Scientist: What surface does this minibinder cover on its target, the YCII-related domain-containing protein from Actinomycetes?

Colleague: It covers several strands, their adjoining loops and parts of the helices. The binder's first strand pairs with target strands on both sides, while its fifth lies against the target's N-terminal helix. All structures and binding effects here are computed, not measured.

Scientist: The target sequence is: MEAMFAHMNALNNDLTSAGEWVEGRGLGGPSLVKTVRAASDGQRQVTDGPAQAGRILAGYWVVDVDSEERALEIAARASACPGPGGKPGTDPVEVHRIPEEPKQA

The starting binder is: SRRRLFLVGLSMSEEEKAEYDYVVNLKRKDGRLILSVTDKKGNTTYRELPKGFDINKLSYDSVMSLKEVDFEEDEDTEPVPWAYIKRPN

Predicted starting complex, target first:
């Protein structure tokens, strides 16, 4: 039951202690997801659910780290988060580099 | 060396995500720990964690036993860990 929160709390504490935590949030369930497309008539098309069936983003972190290796290490811990009933986790975690700001002119 | 920013996004199947009843996000403001609890309709209530509460022991029952409080997020509200919770079978 509490295994997921304990796991997430430990991860958050480690990130915070190391000065690596920037942001993170749990997102709403599938019933709160909408997909929006531009329409050729200038209207928007809105449908319920994710853009593609399968997997939905459940939550995210933005981390400030010294290396990609550290980001991958963090992602592995997030992927290992226990699921319902405390079962071992293996949910996929995508790691996206957020590019540095453009060079100063 | 310069620091690097990464977005780390955890995904779940629609079936896994639908098994949860709530998403919880812990927040800190003015020395208070506030738990936001959001249901499947997007309705959010807030509960304050008492001092000394062991947040590693959060569960559906412990969260639902906490007294609801009035709370309004602002720019000084610090976000902390999040999780999903489900009513026990």
């Amino acid at each position: 039951m509490e295994a997921m929160f304990a796991h997430m709390n430990a991860l958050n504490n480690d990130l915070t202690s190391a000065g690596e935590w920037v942001e993170g949030r749990g997102l709403g369930g599938p019933s709160l997801v909408k997909t929006v497309r531009a329409a050729s008539d200038g209207q928007r098309q809105v449908t319920d659910g994710p853009a593609q069936a399968g997997r939905i983003l459940a939550g995210y972190w933005v981390v400030d780290v010294d290396s990609e290796e550290r980001a991958l290490e963090i992602a592995a811990r997030a992927s290992a988060c226990p699921g319902p009933g405390g079962k071992p986790g293996t949910d996929p975690v995508e790691v996206h580099r957020i590019p540095e700001e453009p060079k100063q002119a | 060396s310069r620091r690097r920013l990464f977005l780390v996004g955890l995904s779940m199947s629609e079936e896994e995500k639908a098994e949860y009843d709530y998403v919880v996000n812990l927040k800190r403001k003015d020395g208070r720990l506030i738990l936001s609890v959001t249901d499947k309709k997007g309705n959010t209530t807030y509960r304050e964690l008492p001092k000394g509460f062991d947040i590693n022991k959060l569960s559906y029952d412990s969260v639902m036993s906490l007294k609801e409080v009035d709370f309004e997020e602002d720019e000084d509200t610090e976000p902390v860990p999040w999780a999903y919770i489900k009513r026990p079978n």

Each round mutates the parent, the best binder so far. What does Trp82→Glu do in the fifth strand?

Colleague: Predicted affinity falls. The tryptophan rests against target Met4, Met8, Trp61 and their neighbours, and hydrogen-bonds to the backbone of target Arg25. Glutamate leaves that site and only grazes the target helix, probably because a charged group is costly to bury among those nonpolar side chains.

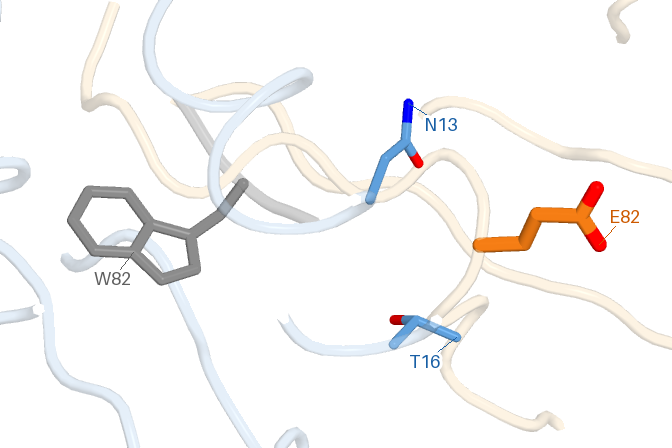
Trp82→Glu is shown with the old side chain in gray, the new one in orange, and target Asn13 and Thr16 in blue. Each close-up shows one of several predicted models, with close polar atoms joined by dashes; the text goes by what most predictions agree on, which may be fewer bonds.

Scientist: What about Glu19→Pro, Val24→Leu, Lys40→Leu and Ala83→Asp together?

Colleague: That design is predicted to bind far worse. In the parent, Val24 and Ala83 both touch target Phe5, and the Lys40 backbone bonds to target Ser31. The variant cannot be placed reliably. Aspartate beside a hydrophobic patch or proline in the binder's first helix could be responsible, but neither is tested alone.

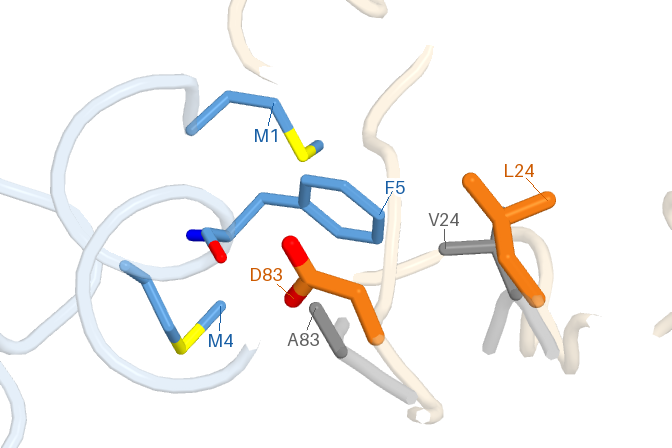
Ala83→Asp and Val24→Leu are shown with target Met1, Met4 and Phe5.

Scientist: And Tyr60→Phe, in the second helix?

Colleague: Predicted affinity is about the same, so the parent stays. The tyrosine has no consistent target contact, and phenylalanine merely brushes target Glu2. The hydroxyl seems to matter little.

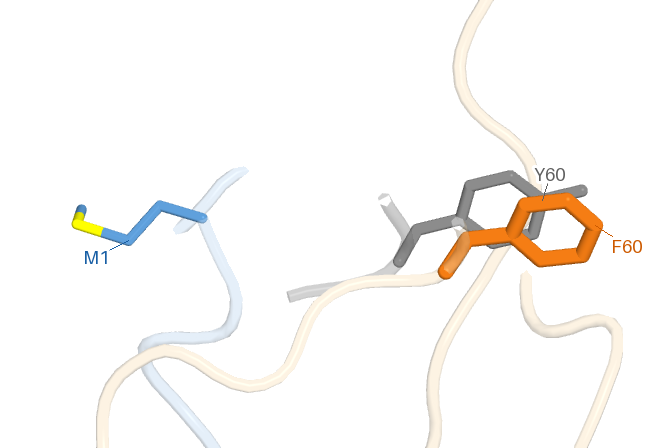
Tyr60→Phe is shown with target Met1.

Scientist: How does Gly9→Tyr fare in the first strand?

Colleague: It is predicted to bind worse. The backbone bond to target Glu94 survives, and the ring adds packing against target Leu57 and Glu94. However, binder Val8 loses target Val93, and binder Val24 loses target Phe5. Making room for the ring may disturb the fit elsewhere.

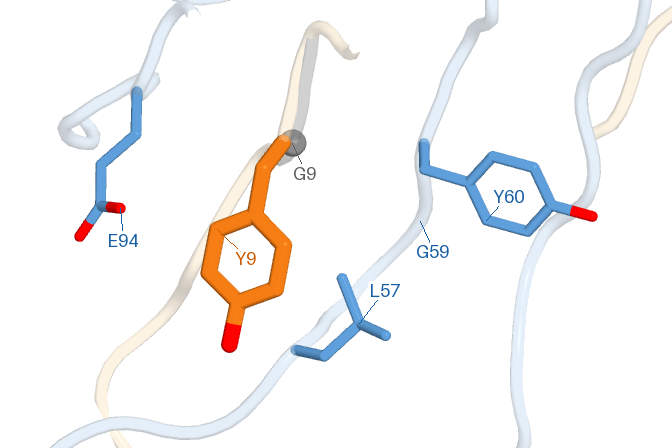
Gly9→Tyr is shown with target Leu57, Gly59, Tyr60 and Glu94.

Scientist: What does the loop mutation Lys57→Ala do?

Colleague: It leaves predicted affinity essentially unchanged and is not kept. Lysine only skims target Glu2, and alanine only skims target Met1, so there is no firm salt bridge to lose.

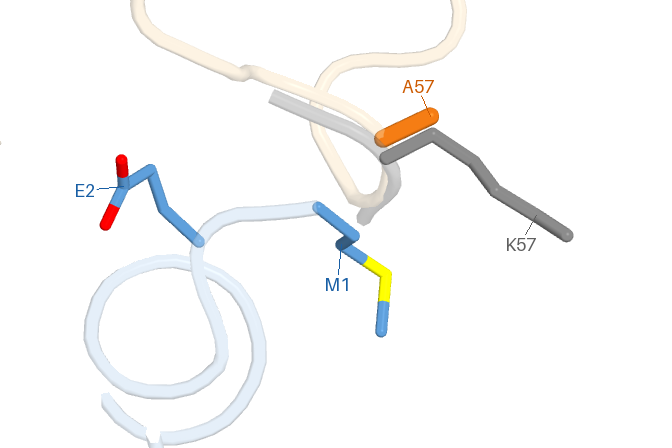
Lys57→Ala is shown with target Met1 and Glu2.

Scientist: And Leu7→Thr, in the first strand?

Colleague: The variant is predicted to bind about as well, and leucine stays. Threonine gives up side-chain packing on target His96, but retains the backbone bond to it and the contact with target Ile98. Strand pairing may matter more here than side-chain size.

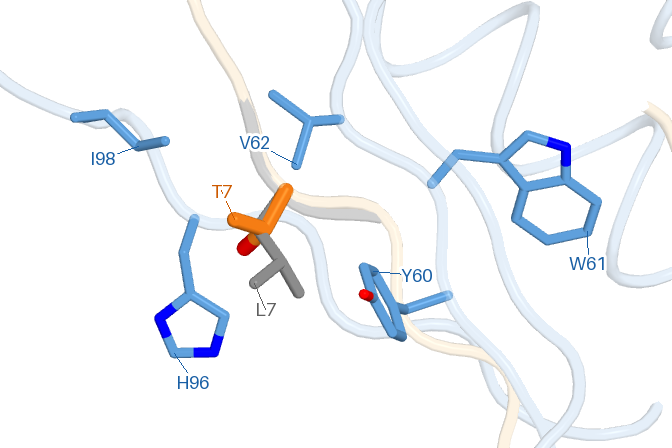
Leu7→Thr is shown with target Val62, His96 and Ile98.

Scientist: What comes of Val80→Ile, in the fifth strand?

Colleague: Predicted affinity hardly moves, so the parent stands. Valine makes only glancing contact with target Asn12 and Gly24. Isoleucine also brushes target Trp21, but its extra carbon finds no close packing.

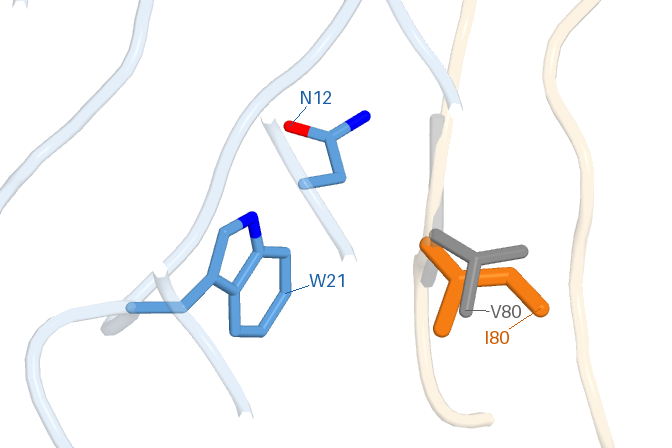
Val80→Ile is shown with target Asn12 and Trp21.

Scientist: What about combining Phe6→Leu, Ser11→Val, Glu16→Pro and Ile55→Val?

Colleague: Predicted affinity falls. The pose shifts, and the first strand appears to slip by one residue: Leu6 takes over binder Leu5's backbone bond to target Ile98, and Val11 pairs with target Ala58 and Gly59, the former partners of binder Leu10. The Phe6 ring's packing is gone, as is Glu16's salt bridge to target Arg55, while Val55 keeps the isoleucine's contacts. No single mutation can be blamed.

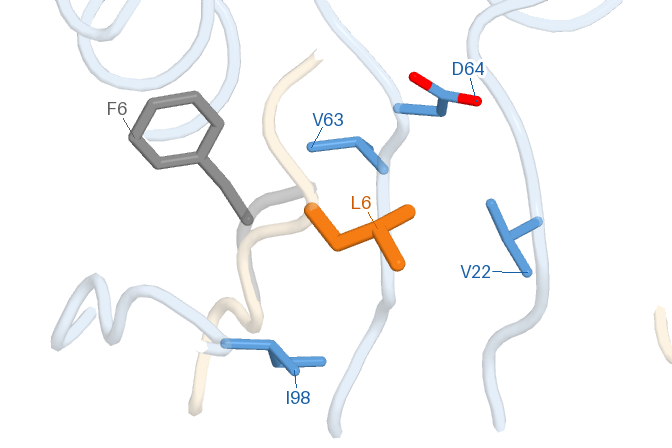
Phe6→Leu is shown with target Val22, Val63, Asp64 and Ile98.

Scientist: And Val23→Lys, in the second strand?

Colleague: This one is predicted to bind worse. Valine sits against target Gly26 and Leu27. Lysine bonds to the backbone of that glycine but loses the leucine, and binder Asn25 loses its own bond to the glycine. The result looks like one hydrogen bond traded for another at the cost of packing.

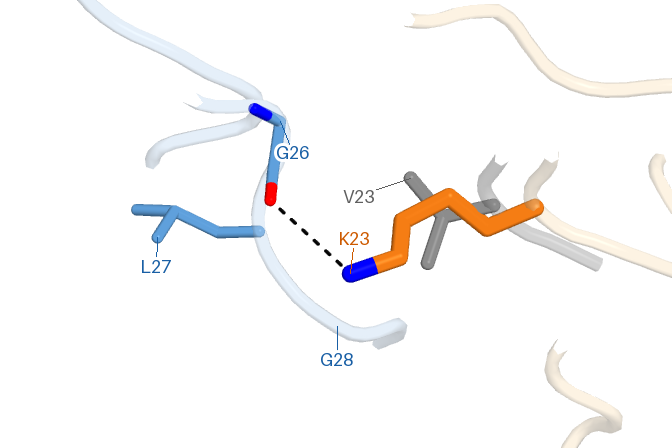
Val23→Lys is shown with target Gly26, Leu27 and Gly28.

Scientist: What does Val80→Arg do?

Colleague: Predicted affinity rises, and this becomes the parent. Like valine, arginine only grazes target Asn12 and Gly24, so the contacts don't explain the gain. Binder Phe6 picks up target Ser67, but that also happens in rounds with no improvement. A long polar side chain may suit the nearby asparagines better than valine or isoleucine does.

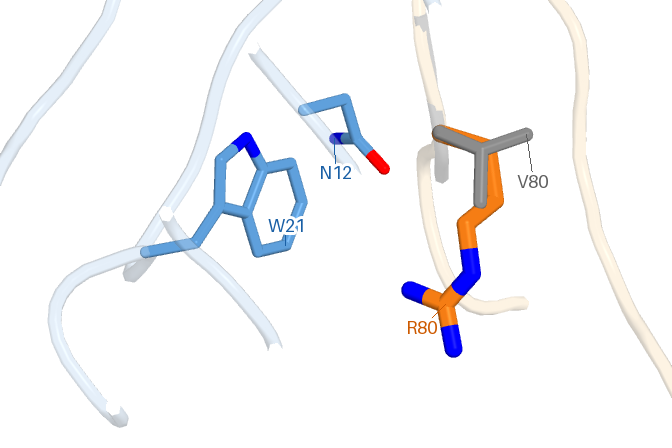
Val80→Arg is shown with target Asn12 and Trp21.

Scientist: How do Gly9→Asp, Met12→Trp, Glu14→Tyr and Trp82→Leu fare together?

Colleague: Predicted affinity falls steeply, and no trustworthy arrangement of the complex emerges. In the parent, the first three residues make backbone bonds to target Glu94, Ile56 and Gly54 respectively, while Trp82 fills the site beside target Met8 and Trp61. Both regions may be disrupted, though the individual effects cannot be separated.

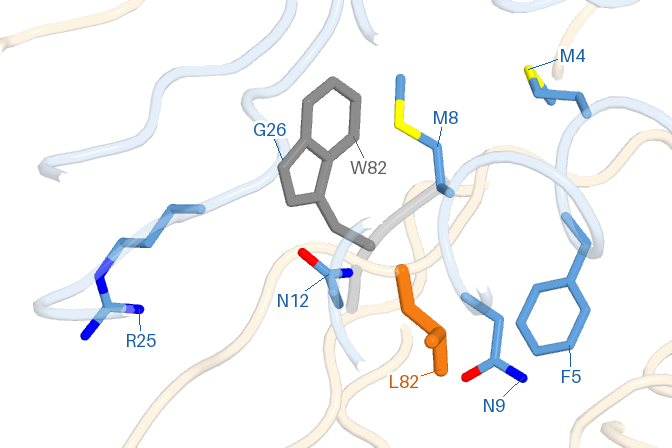
Trp82→Leu is shown with target Met4, Met8, Arg25 and Gly26.

Scientist: And Val8→Leu, in the first strand?

Colleague: It is predicted to bind better and is carried forward. Leucine preserves valine's backbone bond to target Trp61 and its packing on target Trp61 and Ala75, and also reaches target Val63, Ile74 and Val95. The longer side chain probably fills hydrophobic space between the target's sheet and helix that valine leaves open.

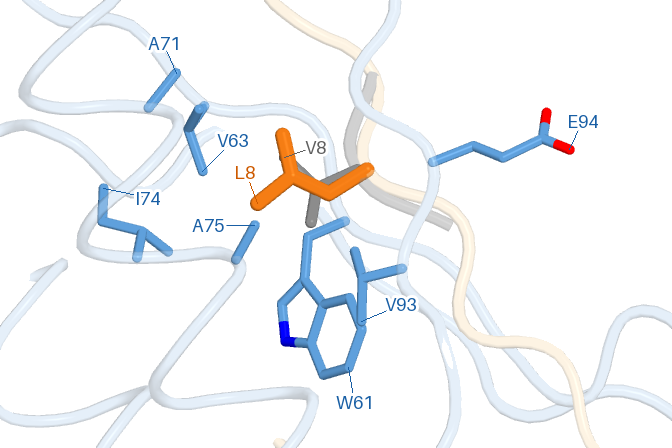
Val8→Leu is shown with target Trp61, Val63, Ile74 and Ala75.

Scientist: What about Leu10→Gln, Lys17→Val, Leu33→Asn and Pro81→Phe?

Colleague: Predicted affinity rises, and all four enter the parent. Gln10 keeps the strand pairing and, though it loses target Trp61, adds hydrogen bonds to the backbones of target Ala78 and Asp91. An amide plausibly suits this spot, where backbone groups are within reach. In the first helix, Val17 gives up lysine's hydrogen bonds and rests on target Pro30, Ser31 and Ile56. Phe81 touches the same target helix residues as proline, and Asn33 has no stable target contact. The credit belongs to the set.

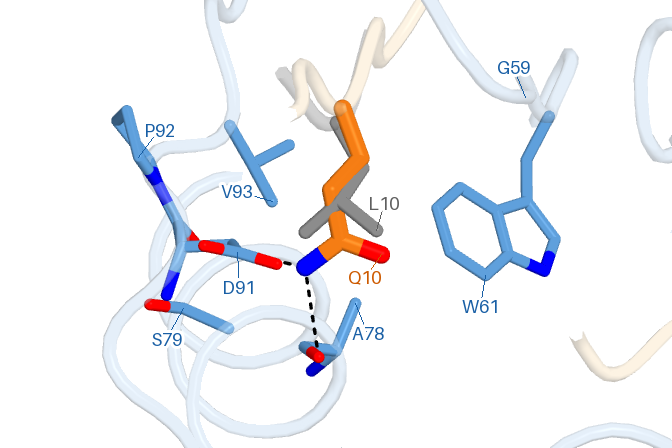
Leu10→Gln is shown with target Trp61, Ala78, Asp91 and Val93.

Scientist: What follows from Leu5→Ile, Gln10→Phe, Arg80→Met and Trp82→Phe?

Colleague: The combination is predicted to bind worse. Ile5 keeps leucine's contacts, but Phe10 cannot make glutamine's side-chain hydrogen bonds. In this parent, the Arg80 side chain bonds to target Asn9, Asn12 and Asn13, whereas methionine retains only a bond from its backbone. Phe82 stays in the tryptophan's site but covers less of it. Any of these losses could contribute.

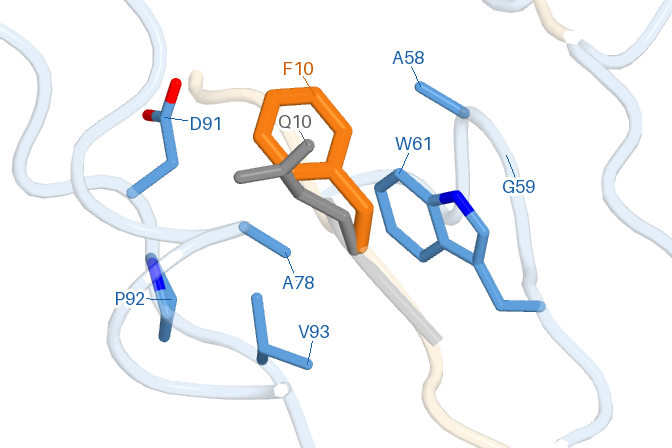
Gln10→Phe is shown with target Trp61, Ala78, Asp91 and Val93.

Scientist: And Trp82→Ile alone?

Colleague: Predicted affinity falls sharply. Tryptophan spans target Met8 and two target strands, Gly24 to Gly26 and Gly59 to Trp61. Isoleucine touches only target Phe5. Since glutamate also vacates the site, the likely requirement is a broad, flat ring, with hydrophobicity alone being insufficient.

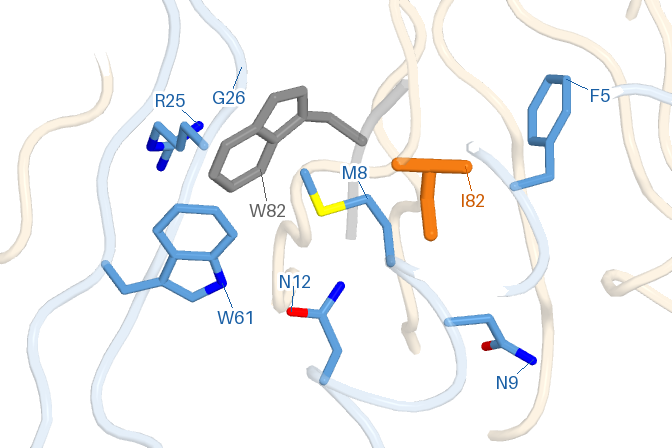
Trp82→Ile is shown with target Phe5, Met8, Gly26 and Trp61.

Scientist: How about Phe6→Tyr, Met12→Glu, Leu58→Arg and Tyr84→Phe?

Colleague: Together they are predicted to bind far worse. Tyr6 leaves the pocket around target Ala71 and Val95 and pairs with target His96 instead of Val63, suggesting a displaced strand. Glu12 lies near the like-charged target Asp91, Arg58 loses leucine's contact with target Phe5, and Phe84 lacks tyrosine's bonds to the backbones of target Leu27 and Ala58. Which change costs most is unresolved.

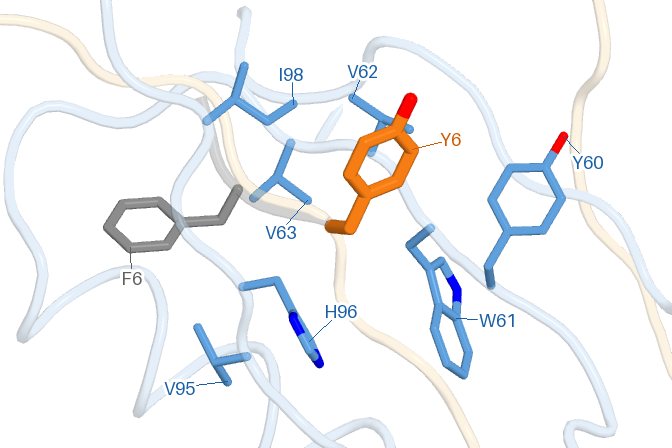
Phe6→Tyr is shown with target Val62, Val63, His96 and Ile98.

Scientist: What does Phe81→Tyr do?

Colleague: Predicted affinity falls. Both rings lie against target Met8, Asn9 and Asn12, so the local contacts offer no explanation. Some contacts disappear elsewhere, including that of binder Asn56 with target Ala6, but their link to the added hydroxyl is unclear.

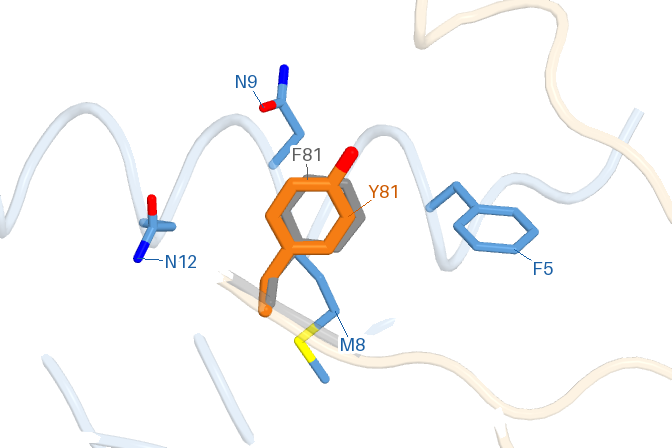
Phe81→Tyr is shown with target Phe5, Met8, Asn9 and Asn12.

Scientist: And Arg3→Lys, Arg4→Glu, Phe6→Leu and Val24→Ile?

Colleague: Predicted affinity stays roughly level, so the parent is retained. Lys3 loses arginine's salt bridges to target Asp64 and Asp66, while Glu4 replaces a like-charge pairing with a salt bridge to target Arg97. Leu6 stays in register with less packing than phenylalanine, and Ile24 still meets target Phe5. Gains and losses may cancel. Evidently Leu6 does not always make the strand slip.

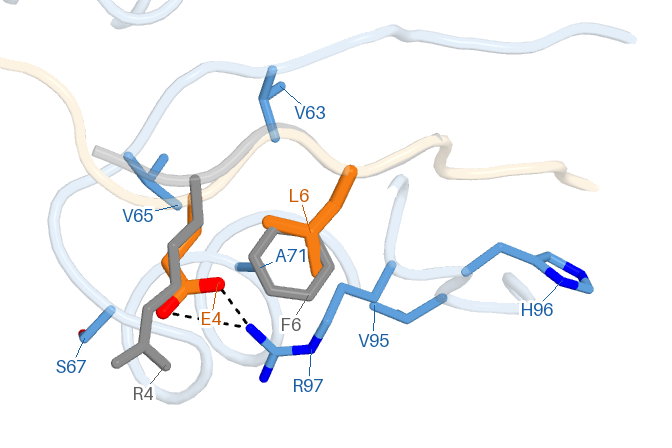
Phe6→Leu and Arg4→Glu are shown with target Val63, Ser67, Ala71 and Arg97.

Scientist: Which design is best overall?

Colleague: The one carrying Val8→Leu, Leu10→Gln, Lys17→Val, Leu33→Asn, Val80→Arg and Pro81→Phe. It is predicted to bind far better than the starting binder, with a confidently modelled interface. Its sequence is: SRRRLFLLGQSMSEEEVAEYDYVVNLKRKDGRNILSVTDKKGNTTYRELPKGFDINKLSYDSVMSLKEVDFEEDEDTEPRFWAYIKRPN

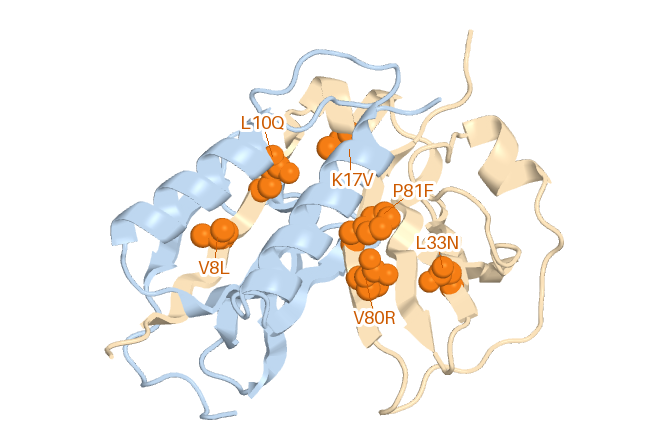
The whole final complex is shown with the target in pale blue, the binder in pale orange, and side chains that differ from the start as orange spheres.

Scientist: So what does this target want from a binder?

Colleague: The predictions favor a first strand paired in register with the target's strands, with a hydrophobic side chain such as phenylalanine at binder position 6, leucine at 8, and glycine over a bulky ring at 9. Glutamine at 10 offers hydrogen bonds to the target backbone, though its support comes only from combined mutations.

In the fifth strand, they favor tryptophan at 82, arginine at 80 facing the target's asparagines, and phenylalanine over tyrosine at 81. Binder positions 7, 57 and 60 tolerate the mutations tried. The predictions argue against glutamate or isoleucine at 82 and lysine at 23. Less certainly, they also argue against proline in the binder's first helix and charged side chains beside target Phe5.